# Designing a minibinder for a CarD family transcriptional regulator

The target was a CarD family transcriptional regulator from Ornithinimicrobium.

Target sequence: MQLVHDQIVVHPHHGPARVAGFTERELRGRLLRYVRLEVEGSSLTIAVPLGSVEEVGVREPMCREELDDLFGVLTAPGARQEKQWARRIKDEVQRLRTGDVLTIAGVVRDLVRRREERGLSLGERDLLRDARRPLISELVGCLRMSGEQCDSVVEEAVLDGVVPAVPLQLAEAS

Starting binder sequence: MPKYTLTEYAERLVEAAENGATPEELRRLYVEAREDPEGHPMSAVSLFAALFEAGDNDDLYEAL

Structure prediction before any mutation:
């Protein structure tokens, strides 16, 4: 991935950040280059080795087409689910391990709806909590909203079919 | 340092289930794994993936 000054990127744990610059450090006789990321809404600046940016999970915010697809998944009727609990949780875990945001959104949708209809077990509650974190992180990167606001957006899309009419962040154009 | 590795926590849970542990004991072991302060990033996804690798036990999943 090619990074430029002032570009907005999404860190998997810290959320949206601005490329503030580049630095070099010598480590074990090697010259290493780092990108400095200023985390939005915070005074935190993090340094990520340029060779590790994609491995760390830093990425560009979703484009409009991807965002539309995401809300399409969140609002869609659920697919047929495994009735057997053990097989259902295996399927959900396998889907979450893909790291694909649309697949994760489908799992979040299904778990949120199940929570409302039947309630969730201890493991299911933990899976939902962990699954929505990367989903919220992607949305914060796109939507100029807090994590709490994005969380509400997800709930409303899944349960009420409401899709927000928000512009993409300025650093990303479809 | 975590008290146990992710694999060790998963093996403890599967072994307990195979030995007839009650649902309450299984949940306690699960919570211990999830709340180990040194075990981050021991996410639920990672722990369940490790449980599948350690063994399949329907009673374990029904308890969780």

All structures and binding outcomes here were predicted by computation, and none was measured.

## V45Y

The first candidate, V45Y, was predicted to impair binding. In the binder's third helix, V45 rested against target L96 and R97. Tyrosine kept these partners and also reached V93, so the extra contact brought no benefit, perhaps because the ring was too bulky for the site. Valine stayed.

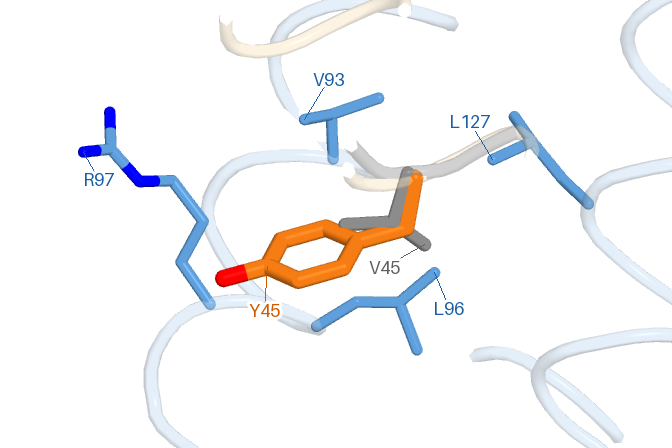
V45Y beside target V93, L96, R97 and L127, with the old side chain gray, the new one orange and target residues blue. Only one of the repeated predictions is pictured each time, with dashes for its possible hydrogen bonds; a bond that most other predictions lack is treated as absent in the text.

## L6I

The predicted effect of L6I was positive. Neither leucine nor isoleucine at this first-helix position made lasting contact with the target, so the contacts did not explain the gain. The candidate became the working design.

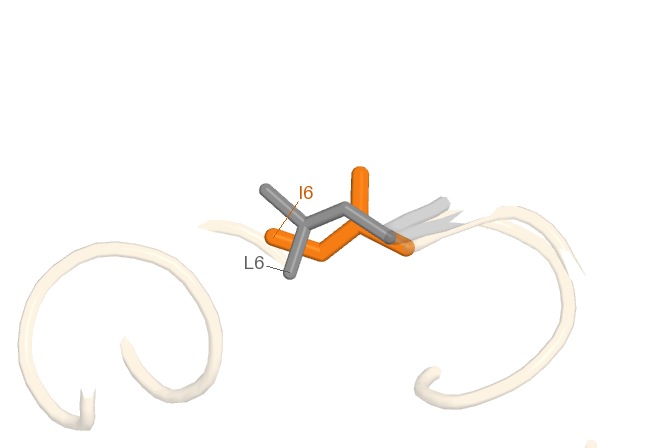
L6I, with no target residue close enough to draw.

## E38D

With E38D, predicted affinity was lower. The substitution shortened an acidic side chain in a binder loop while keeping its charge. Neither form engaged the target consistently, leaving the cause unclear, and E38 was retained.

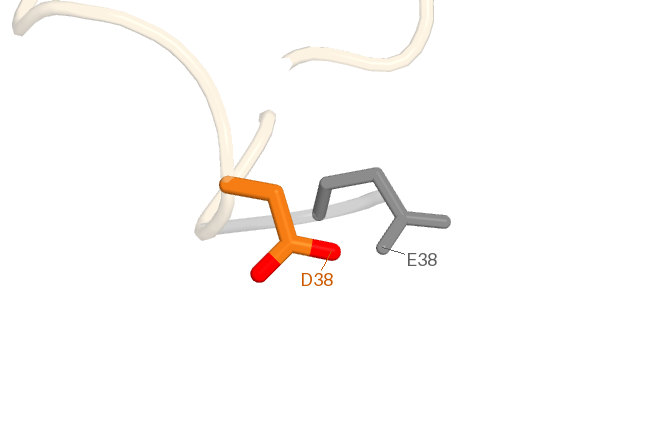
E38D, with no target residue within drawing range.

## F52Y

F52Y had a negative predicted effect. From the third helix, F52 lay against target I89, K90 and V93, whereas tyrosine kept only K90. Binder D58 gained contact with target A86 and a salt bridge to K90, but these did not compensate. The added hydroxyl probably suited the nonpolar surface of I89 and V93 poorly, and the substitution was dropped.

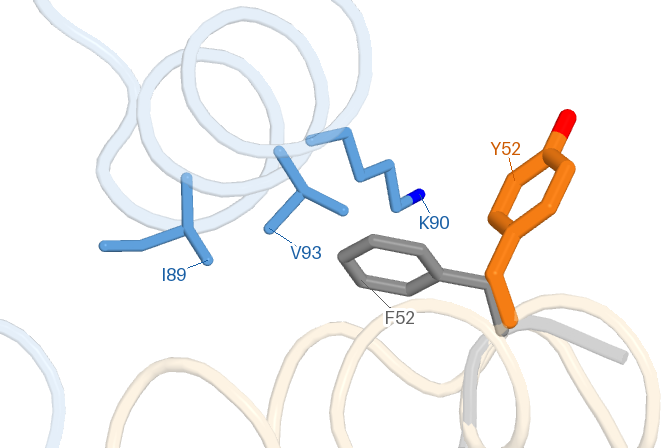
F52Y with target I89, K90 and V93.

## A44Y

A44Y was predicted to impair binding severely. A44, in the third helix, sat against target D126 and hydrogen-bonded to D130 through its backbone. Tyrosine preserved both interactions and added packing against D130, which also gained a bond to the backbone of binder V45. However, binder R27 lost target L122. A large ring at such a close approach may have shifted the binder on the target helix. Alanine was kept.

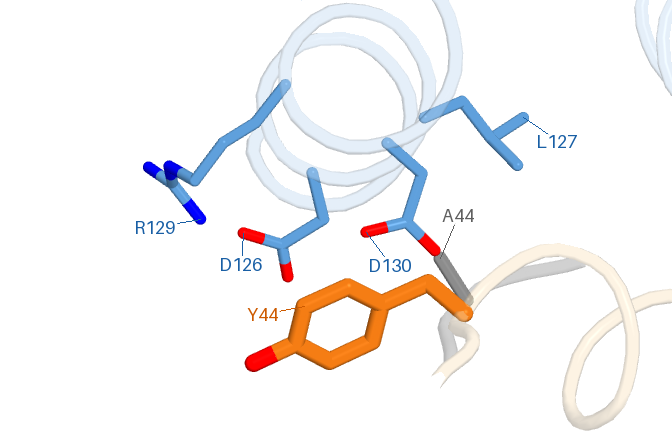
A44Y with target D126, L127, R129 and D130.

## E11Q

Predicted affinity was lower with E11Q, which removed a negative charge from the first helix. Neither residue had a steady partner on the target, so no direct interaction accounted for the loss. The working design kept E11.

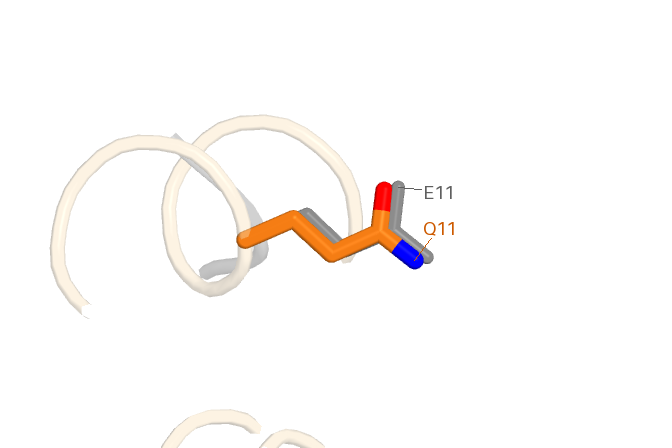
E11Q, with no target residue near enough to show.

## Y30F

For Y30F, the predicted effect was negative. Y30, in the second helix, packed against target L122 and D126 and formed a hydrogen bond to D126. Phenylalanine kept the packing and added G123, while binder V31 reached L122, but the hydrogen bond disappeared. This suggested that the polar bond was worth more than the added packing. The candidate was set aside.

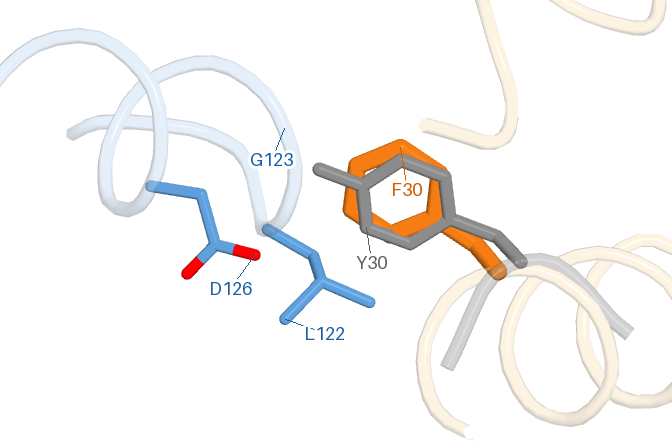
Y30F with target L122, G123 and D126.

## Y30W

Y30W was predicted to improve binding. Tryptophan covered target L122 and G123 and, although it no longer packed against D126, still hydrogen-bonded to it. Elsewhere, binder F48 and L64 gained target W85, while F52 lost V93.

Tryptophan's ring NH can donate a hydrogen bond, as tyrosine's hydroxyl can, whereas phenylalanine has no side-chain donor. The likely lesson was that this site rewarded a broad aromatic face combined with a donor for the aspartate. W30 joined I6 in the working design.

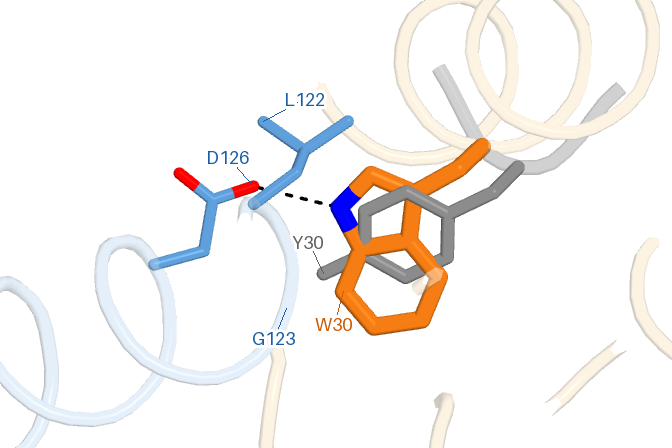
Y30W with target L122, G123 and D126.

## E38D with W30 present

On the updated working design, E38D was again predicted to impair binding. The loop residue still lacked a stable target contact in either form, so the loss remained unexplained. Glutamate stayed.

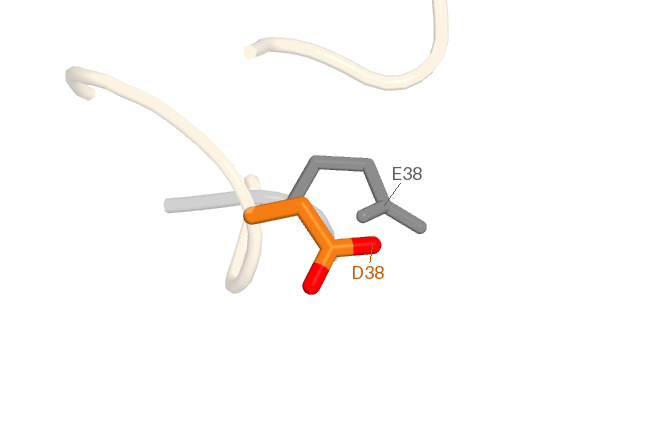
E38D in the W30 design, with no target residue close enough to draw.

## E62R

E62R left predicted affinity essentially unchanged. This charge reversal in the fourth helix involved no persistent target contact before or after, although nearby binder L64 lost its packing against target W85. The substitution was not carried forward.

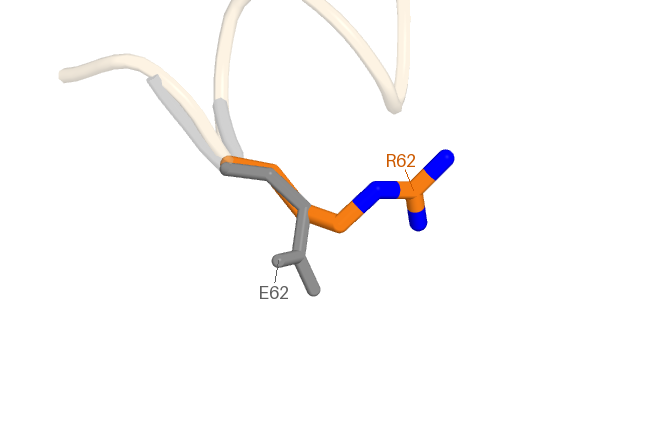
E62R, with no target residue within drawing range.

## H40I

The predicted effect of H40I was negative. Neither side chain at this loop position held on to the target, yet contacts shifted elsewhere. Binder F48 and L64 lost target W85, F52 exchanged I89 for V93, and D58 gained A86 and a salt bridge to K90. The substitution may have acted indirectly, by altering the loop leading into the third helix. H40 remained.

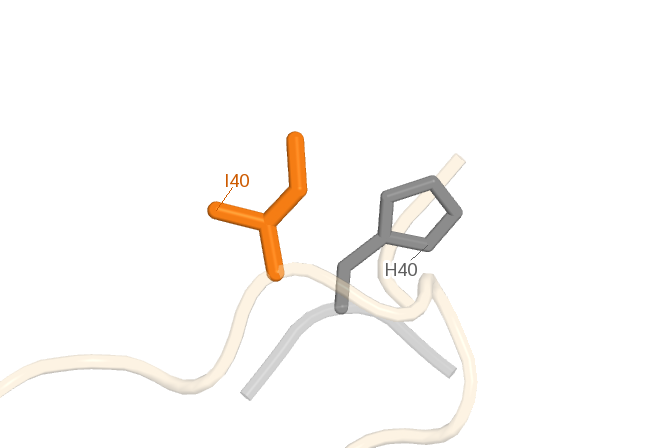
H40I, with the old binder laid onto the new pose and no target residue near enough to show.

## L64K

L64K gave a much lower predicted affinity. The binder's C-terminal leucine had packed against target W85, while its backbone hydrogen-bonded to S121 and to the backbones of L122 and G123. Lysine lost all of this and only grazed L122. Binder F48 also lost W85, and new contacts from E62 to W85 and F52 to V93 did not make up the difference.

Lysine has the same backbone groups as leucine, so the nonpolar side chain had probably held the terminus where those bonds could form. Leucine was retained.

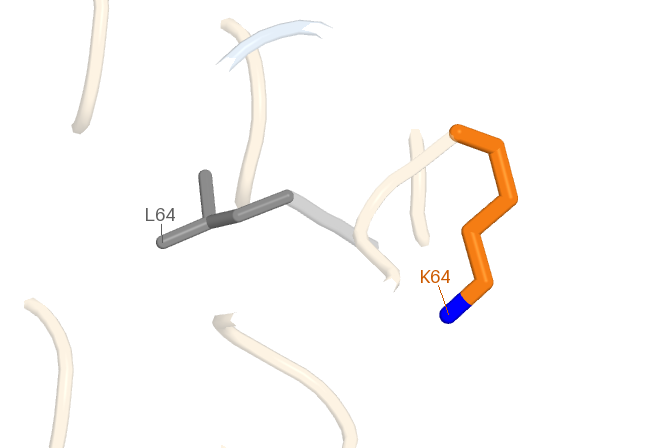
L64K, with the old binder laid onto the new pose and no target residue close enough to draw.

## S43P

Predicted affinity was higher with S43P. At the start of the third helix, serine had only brushed target D130, and proline was similarly light against D130 and R133. The larger changes involved other binder residues: the P41 backbone hydrogen-bonded to R133, M42 packed against D130, and V31 met L122. Binder R34 gave up its salt bridge to D130.

Proline restricts the backbone and is often well accommodated at the beginning of a helix, so it may have set the preceding loop against the target. P43 entered the working design.

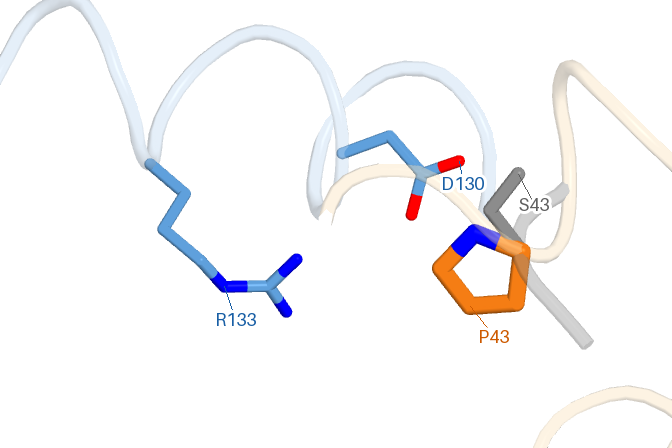
S43P with target D130 and R133.

## Y61W

The predicted effect of Y61W was roughly neutral. Both aromatic side chains packed from the fourth helix against target W85 and A86. The larger ring found no new partner, while binder F52 lost V93 and D56 lost its salt bridge to K90. Tyrosine stayed.

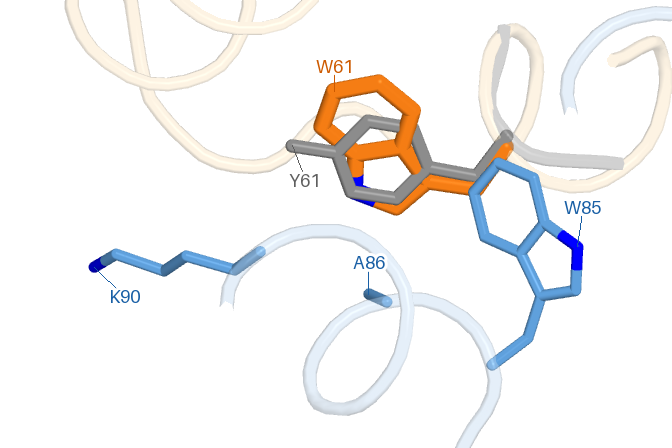
Y61W with target W85, A86 and K90.

## E62R with P43 present

In this background, E62R was predicted to impair binding. Position 62 still had no steady target partner, but the contacts that had arrived with P43 vanished: binder V31 with L122, P41 with R133 and M42 with D130. The salt bridge from binder R34 to D130 returned.

A previously neutral substitution may thus have become costly because there were now loop contacts to lose, though how it acted on them was unclear. E62 was kept.

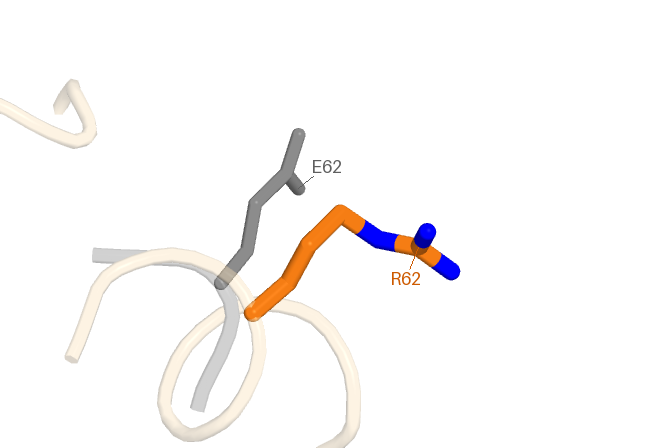
E62R in the P43 design, with no target residue near enough to show.

## H40I with P43 present

Here H40I had a strongly negative predicted effect. Histidine now lay lightly against target R133, whereas isoleucine made no lasting contact. Binder P41 lost its backbone bond to R133, and M42 left D130 and P134. Binder R34 regained its salt bridge to D130 and V45 reached V93, without rescuing the candidate.

Both tests of H40I were consistent with histidine supporting the loop's shape, which may have mattered more once the loop engaged the target. The substitution was discarded.

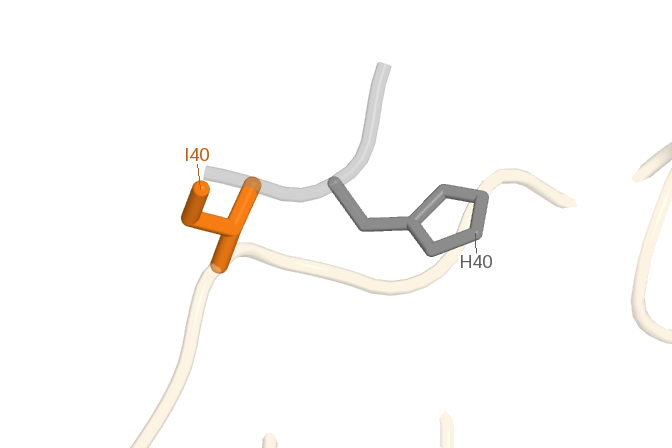
H40I in the P43 design, with the old binder laid onto the new pose and no target residue within drawing range.

## V45A

V45A lowered predicted affinity. In the working design, V45 packed against target L96, R97, L127 and D130, with a backbone hydrogen bond to D130. Alanine contacted only V93. Binder V31, P41 and M42 also lost their respective contacts with L122, R133 and D130, while the R34 salt bridge to D130 reappeared.

Together with V45Y, this suggested a site with a size preference, where alanine filled too little and tyrosine demanded too much room. Valine was retained.

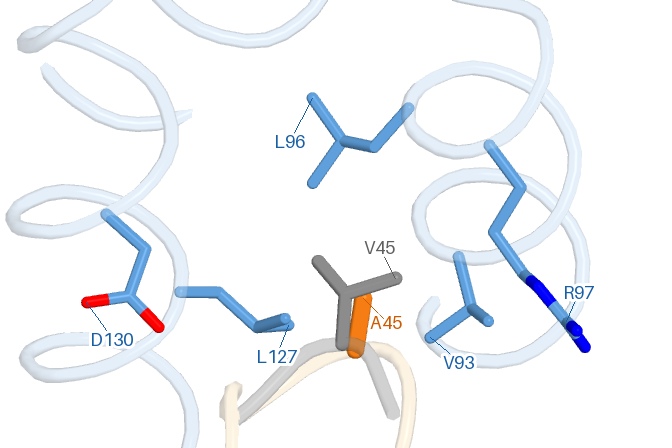
V45A with target V93, L96, R97, L127 and D130.

## The resulting design

The best design was L6I+Y30W+S43P. Its predicted affinity was much higher than that of the starting binder, and its interface was modelled with confidence.

Final binder sequence: MPKYTITEYAERLVEAAENGATPEELRRLWVEAREDPEGHPMPAVSLFAALFEAGDNDDLYEAL

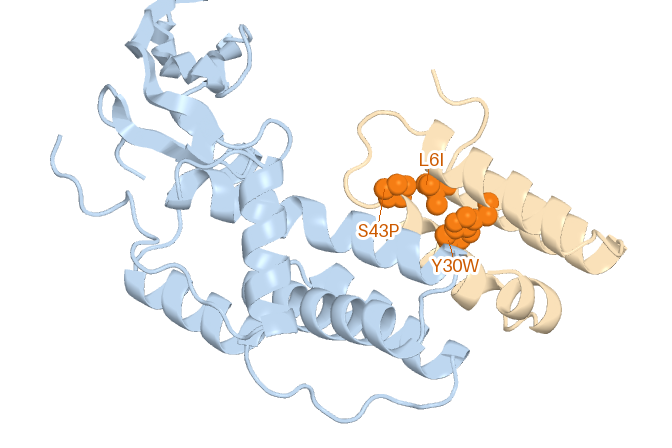
The whole final complex, with the target pale blue, the binder pale orange and side chains that differ from the start as orange spheres.

## What the predictions favored for this target

The predictions favored a closely fitted, largely nonpolar third helix on the binder. That meant small alanine at 44 against target D126 and L127, medium-sized valine at 45 by L96 and R97, and phenylalanine at 52 over I89, K90 and V93. Tyrosine was unfavorable at each position. Binder F48 spanned target W85, I89, V93, G123 and L127, but was never varied.

Around this core, binder position 30 did best with tryptophan, which covered target L122 and G123 and could donate a hydrogen bond to D126. Leucine at 64 was strongly preferred to lysine, probably because it anchored the terminal backbone at target S121 to G123. Either tyrosine or tryptophan served at 61 against W85 and A86. Binder H40 and P43 appeared to hold P41 and M42 against target R133, D130 and P134. Away from the interface, I6, E11 and E38 were preferred for reasons the contacts did not reveal.

The changes to avoid were those that removed the donor at 30, put charge at 64, over- or underfilled the third helix's sites, or loosened the loop before it. Salt bridges from binder R34 to target D126 and from D56 to K90 bordered the final interface, but gaining a salt bridge was no guarantee of higher predicted affinity: those from R34 to D130 and from D58 to K90 repeatedly appeared in candidates predicted to bind less well.